Nanobody mutations against Corynebacterium immunity protein 50

The target is immunity protein 50 from Corynebacterium: MAHIYSPLDIYLDTETERPDVFTMVFTFSFSANTPPRSLLLSRGPEDPPETVWIQPDDEEHGFSARDVRWETDGLLLTITLSGEDRFYWDGARSMTIELFESRVDGVSSCLGSIFEPPVLEPPAPR

Starting nanobody (VHH), numbered sequentially: EVQLVESGGGVVQPGGSLRLSCAASGFTLSGLAVYWYRQAAGIERELIASISDEGITGYVKSVKGRFTISRDNSENTMYLQMNSLRAEDTGLYYCATLEINRPRRRLRYHWGQGTLVTVSS

Co-folded model of the target and the binder:
Amino acid sequence: MAHIYSPLDIYLDTETERPDVFTMVFTFSFSANTPPRSLLLSRGPEDPPETVWIQPDDEEHGFSARDVRWETDGLLLTITLSGEDRFYWDGARSMTIELFESRVDGVSSCLGSIFEPPVLEPPAPR
Amino acid sequence: EVQLVESGGGVVQPGGSLRLSCAASGFTLSGLAVYWYRQAAGIERELIASISDEGITGYVKSVKGRFTISRDNSENTMYLQMNSLRAEDTGLYYCATLEINRPRRRLRYHWGQGTLVTVSS
């Protein structure tokens, strides 16, 4: 059964109607053995092209990510990392987050401004 | 210097109430989301309540209906009203805020030192 992360708060801020410049913070309903406490995704004007900063918890866990895949199914957002990037607490490539309905369009707009939305064809086998 | 200072902890019987305070100094809470965490002995901190800069609140299931988070931006202070306390609510209660560095858009945690709540029968 896939784990769904349920935020207590979703903060979203964009710069001057520029969805490609944003700060997005999910603060999670957290048990003692289930990191993370928070997930920040951000894109500033000085960040490398086609990247997003992904920061679970403290800045030391943050990294610049390319080719992040994302998809929504109703309120469920799945983020999938590429290459050698992994989430630090479980080593997984993907993470599924339940969004608030009021945040779905804003989150999708920000991610879609940098990364192509999911395609229907499956990824190539390794 | 940026500080968060919790107060209001103490010893209370089951079913009792306590009100915790979290006072900020060296920065303004207005515009920031603020959180309460608790930590029982031998367990990692758990997030229990949040309040956004706009006053929207969130609670974990174990405290929903019993605890109320609030803020008073004019006093630069956040509160946690705890009612119907149970033995499992015993622990160290921390307030926290997340500061966003606007130029770099990175997240930094600010934590208080904690205030102890003991619920004993």

All structures and binding effects here are computational predictions, with no experimental measurements behind them.

R105G+L107S, in the binder's CDR3, ranks far lower than the starting design, which serves as the reference. Originally, R105 forms a salt bridge with target E15 and a hydrogen bond with T23, while L107 lies against the target's hydrophobic V25 and L40. Both side chains are cut short, and the mutant cannot be placed reliably.

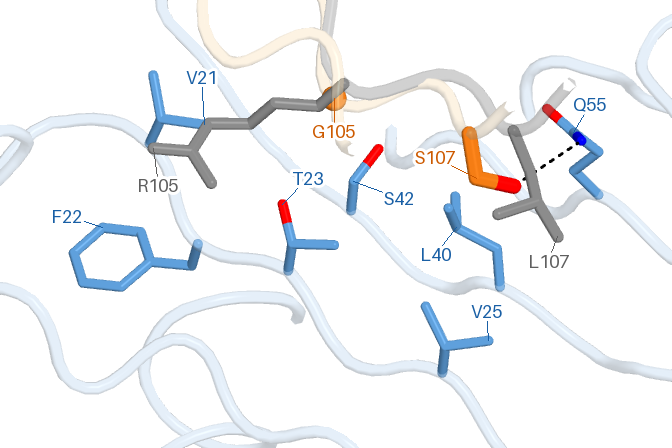
R105G+L107S near target F22, T23, V25 and L40, with old side chains gray, new ones orange and target residues blue. Only one of the repeated predictions is pictured each time, with dashes for its possible hydrogen bonds; a bond that most other predictions lack is treated as absent in the text.

S50D+S52G, in CDR2, leaves predicted affinity about the same and is not kept. Binder D50 sits more closely against target L8, and binder D53 gains a backbone hydrogen bond to target D9. Losses elsewhere, including the salt bridge from binder R105 to target E15, may offset these gains.

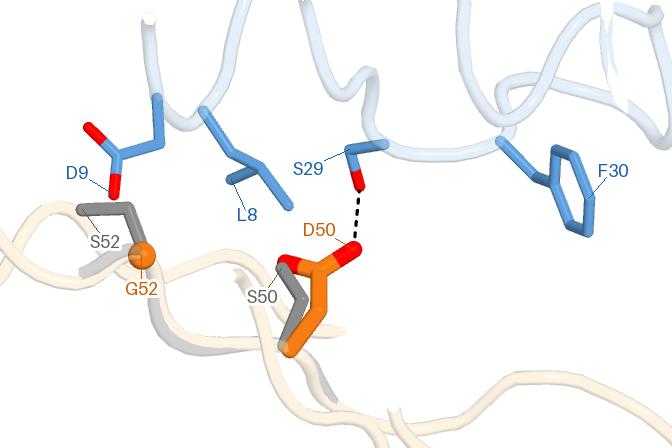
S50D+S52G near target L8 and D9, with the old binder overlaid on the new pose.

S50N+R106Y is much less likely to bind, by the model. Binder R106 normally rests against target W53 and E59, an aromatic and acidic pair that suits a long, positive side chain. Tyrosine lacks that charge, but no dependable complex emerges to show which mutation is responsible.

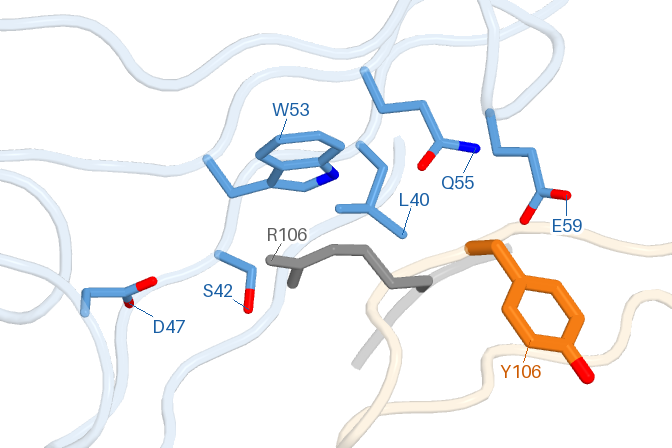
R106Y beside target W53, Q55 and E59.

With R102L+R105W, predicted affinity decreases sharply. The two CDR3 arginines form salt bridges with target D13 and E15, respectively, and R102 also hydrogen-bonds to target Y11. Two hydrophobic replacements probably suit this acidic loop poorly, although the mutant's position is uncertain.

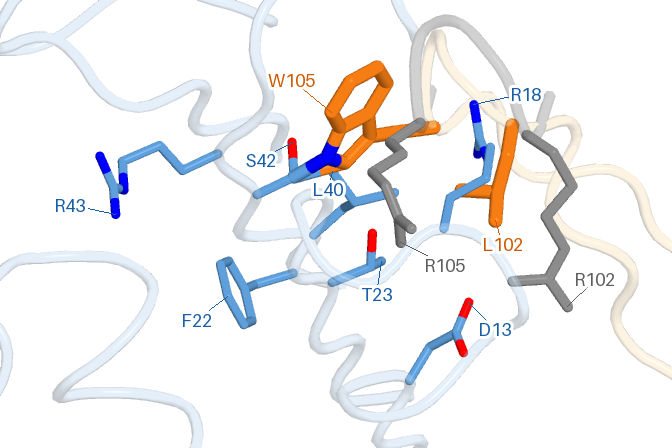
R102L+R105W near target D13, R18, F22 and T23.

R105S+L107I makes the modelled interaction much weaker, with no trustworthy binding geometry. Serine cannot reproduce the salt bridge to target E15. Isoleucine stays hydrophobic but branches nearer the backbone, which may spoil the fit against target V25 and L40.

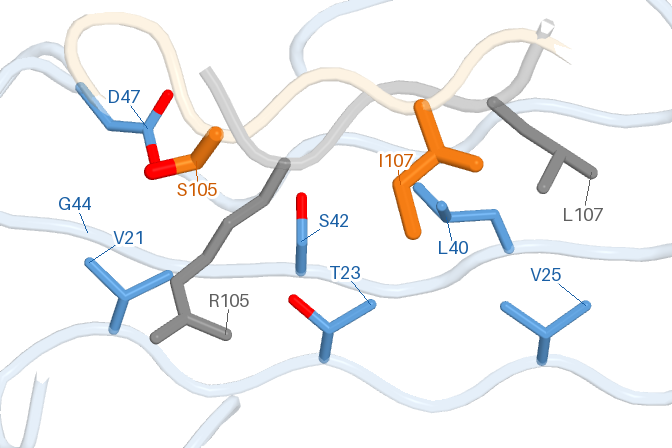
R105S+L107I near target T23, V25, L40 and S42.

L98V+R106W ranks far below the reference. Binder L98 only grazes target T27 and S38, so disturbing the contact of R106 with target W53 and E59 seems the likelier cause. The mutant has no reliable placement to confirm this, and L98 could also support the shape of CDR3.

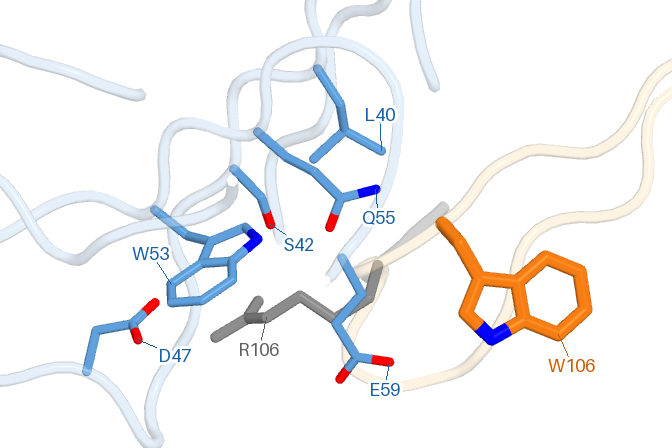
R106W beside target D47, W53 and E59.

For R106H+L107R, the model makes binding much less likely and finds no convincing arrangement. Histidine is shorter than the arginine facing target E59 and mostly neutral, while R107 brings charge to a position facing target V25 and L40. Either mismatch could contribute.

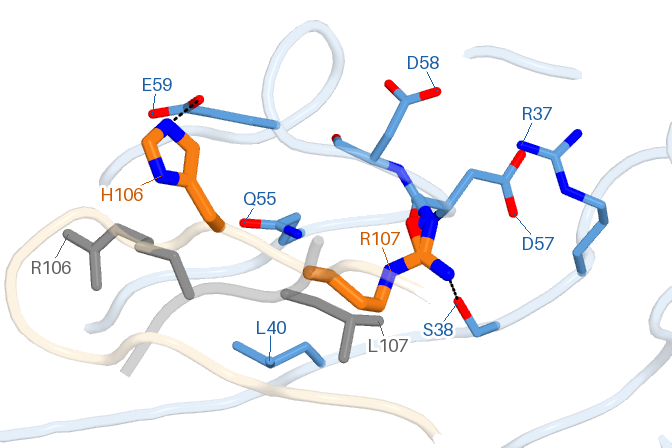
R106H+L107R near target L40, Q55, D57 and E59.

G58Y+Y109W increases predicted affinity and becomes the reference. In CDR2, Y58 reaches target L8 and S29, where glycine has no lasting contact. In CDR3, W109 retains tyrosine's contacts with target R37 and D57 and its hydrogen bond to S38, adding packing against S38 and D58 and a backbone hydrogen bond to D58. The extra aromatic surface plausibly helps, even as binder R105 shifts from target E15 to pair with D47.

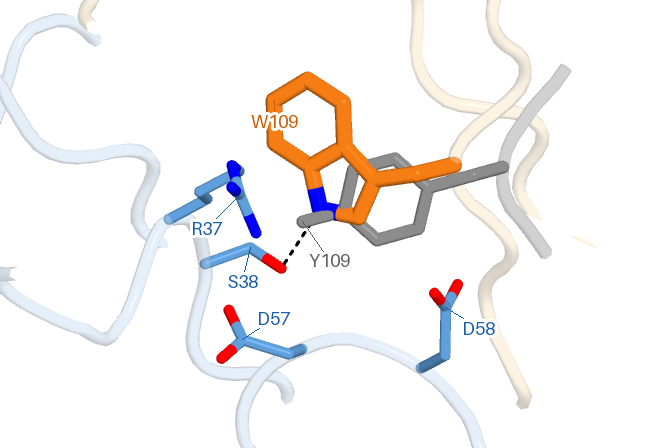
Y109W among target R37, S38, D57 and D58.

Against this reference, R105G+W109Y gives a much weaker modelled interaction. G105 makes only a backbone hydrogen bond to target S42, giving up arginine's packing and its salt bridge to D47, which binder R106 takes over. Y109 loses tryptophan's contacts with target R37 and D58. This mutant alone cannot separate the two effects.

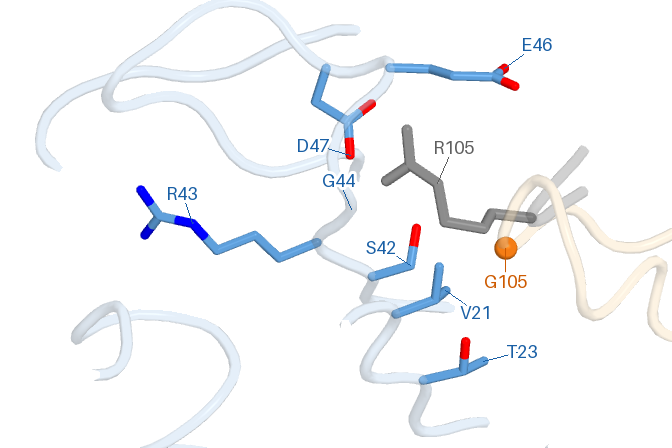
R105G near target V21, S42, R43, G44 and D47.

S52R+L107Y ranks lower. In CDR2, a serine that brushes target D9 becomes an arginine close to target R103, where repulsion is likely. Y107 keeps contact with target L40 and the backbone hydrogen bond to Q55 but loses V25, suggesting that the ring fits less well than leucine.

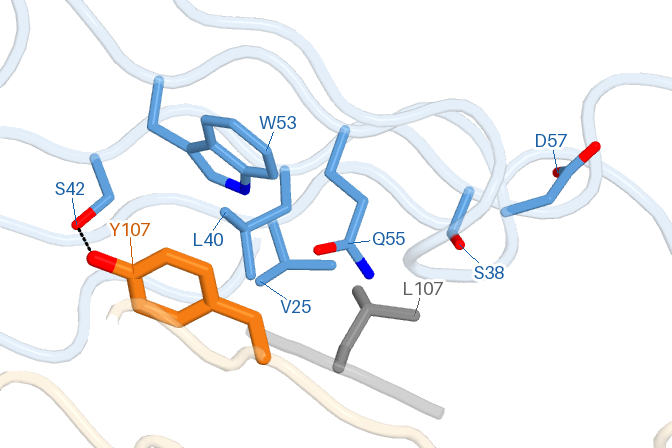
L107Y beside target V25, L40 and Q55.

Y58N+R106K decreases predicted affinity greatly. N58 still meets target L8 but no longer S29, while K106 keeps arginine's contacts with target W53 and E59, including a salt bridge. These modest contact changes do not explain so large a drop.

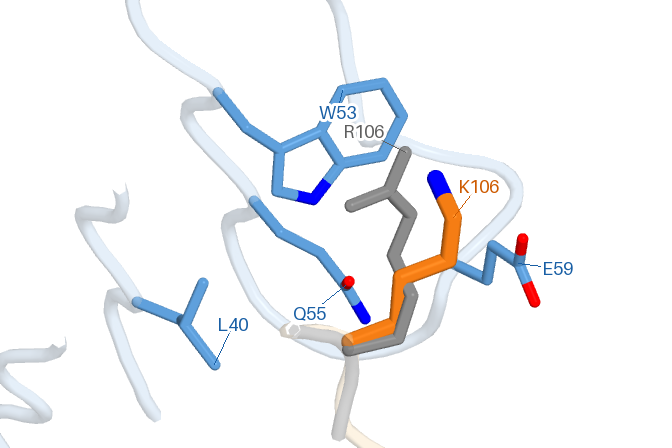
R106K beside target W53 and E59.

L107M+W109Y is, by the model, far less likely to bind. Methionine keeps leucine's contacts and also reaches target S38, L39 and D57. Y109 loses the hydrogen bond to target S38 and the packing against R37 and D57. Both mutants that restore this tyrosine fare badly, suggesting that tryptophan matters, though neither isolates it.

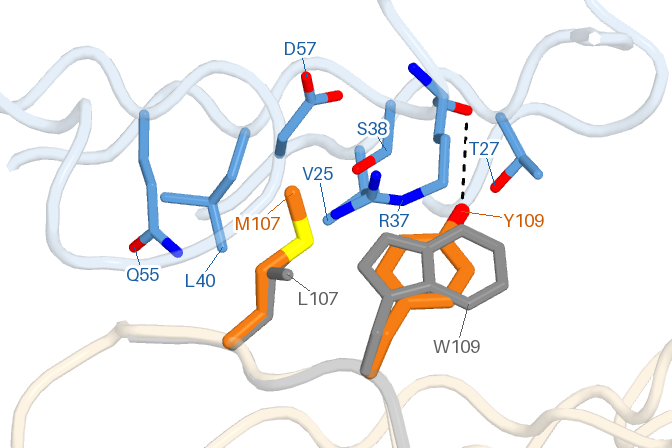
L107M+W109Y near target V25, R37, S38, L40 and D57.

With D53R+P103R, the modelled interaction gets stronger, and this mutant becomes the reference. In CDR2, D53 sits near the similarly negative target D9, whereas R53 lies against target Y11. In CDR3, P103 only skims target R18, whereas R103 forms a backbone hydrogen bond with it. Relief of repulsion and a backbone freed from proline may both contribute.

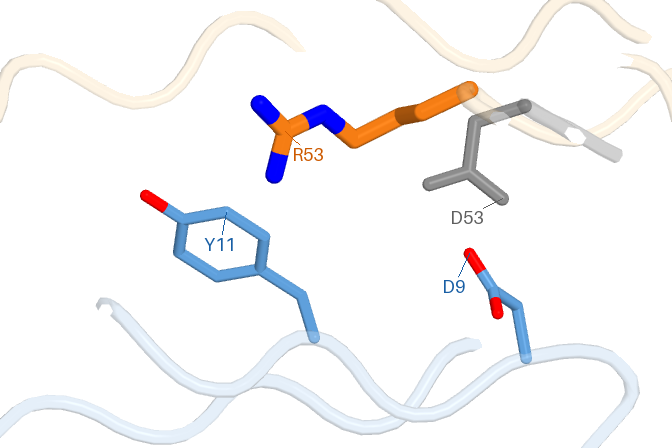
D53R beside target D9 and Y11.

R102K+R105G ranks about level with the reference and is not carried forward. K102 loses the hydrogen bond to target Y11 and the salt bridges to D13 and E15, and G105 loses the bridges to target E46 and D47. Binder R106 picks up target S42 and D47, which may compensate, but the contacts do not fully explain the tolerance. The result suggests that R105G's earlier partners, L107S and W109Y, were costly, although the backgrounds differ.

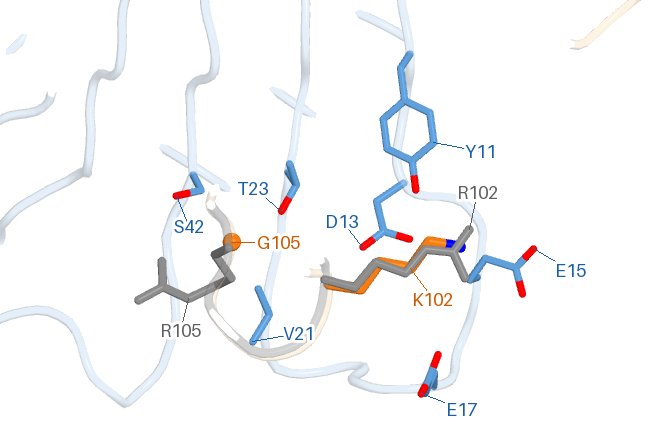
R102K+R105G near target Y11, D13, E15 and S42.

R105T+R106W brings a large decrease in predicted affinity. T105 still hydrogen-bonds to target S42 but forms no salt bridges. W106 makes only glancing contact with target W53 and E59, and E59 loses its salt bridges to both binder R104 and R106. Since this reference tolerates glycine at 105 alongside K102, R106W is the likelier cause.

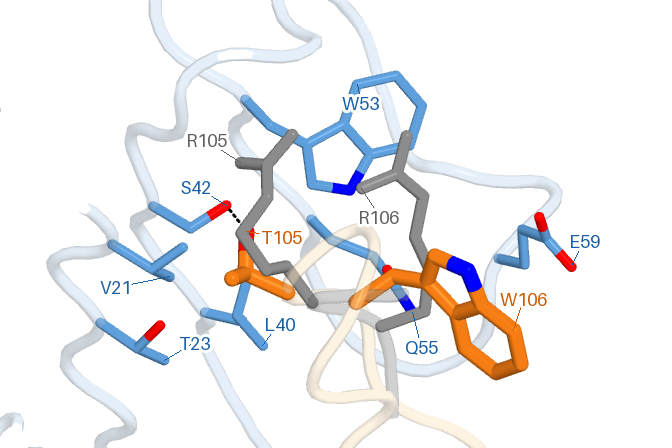
R105T+R106W near target S42, W53 and E59.

L32R+R102K leaves the modelled interaction essentially unchanged, so the reference stays. Position 32 in CDR1 has no persistent target contact with either side chain. K102 keeps the hydrogen bond to target Y11 and lies against D13 and E15 without arginine's salt bridges, again suggesting that those bridges are dispensable.

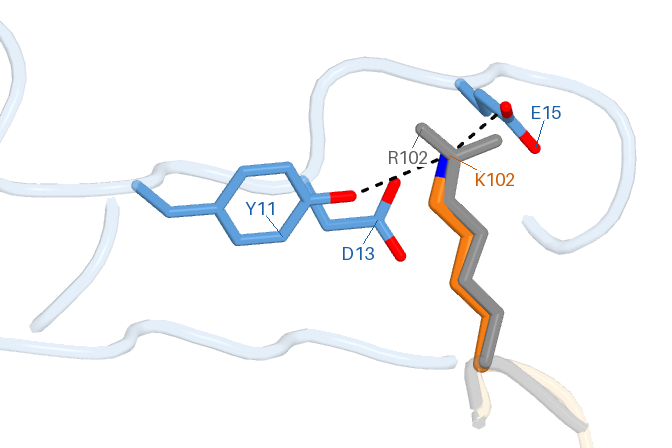
R102K beside target Y11, D13 and E15.

The best design overall carries D53R+G58Y+P103R+Y109W and ranks far higher than the start, with a moderately confident predicted interface: EVQLVESGGGVVQPGGSLRLSCAASGFTLSGLAVYWYRQAAGIERELIASISREGITYYVKSVKGRFTISRDNSENTMYLQMNSLRAEDTGLYYCATLEINRRRRRLRWHWGQGTLVTVSS

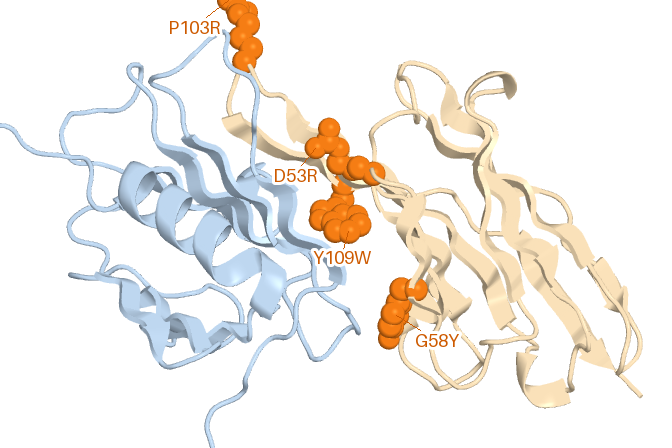
The final complex, with the target pale blue, the binder pale orange and side chains that differ from the start as orange spheres.

The predictions favor an interface carried by CDR3, especially binder R106, L107 and W109. Position 106 suits arginine against target W53 and E59, position 107 a leucine on target V25 and L40, and position 109 a large aromatic spanning target R37, S38, D57 and D58. In support, they favor tyrosine at binder 58 against target L8, arginine at binder 53 against target Y11, and arginine in place of proline at binder 103, with a backbone hydrogen bond to target R18. Because the mutations come in pairs, these individual roles remain inferences.

Binder positions 102 and 105 look more forgiving, accepting lysine and glycine together in the final background despite the lost salt bridges. The predictions argue against replacing R106 or L107, even conservatively, or returning W109 to tyrosine, since every such mutant ranks lower. They also favor avoiding like charges, such as an acid at binder 53 near target D9 or an arginine at binder 52 near target R103.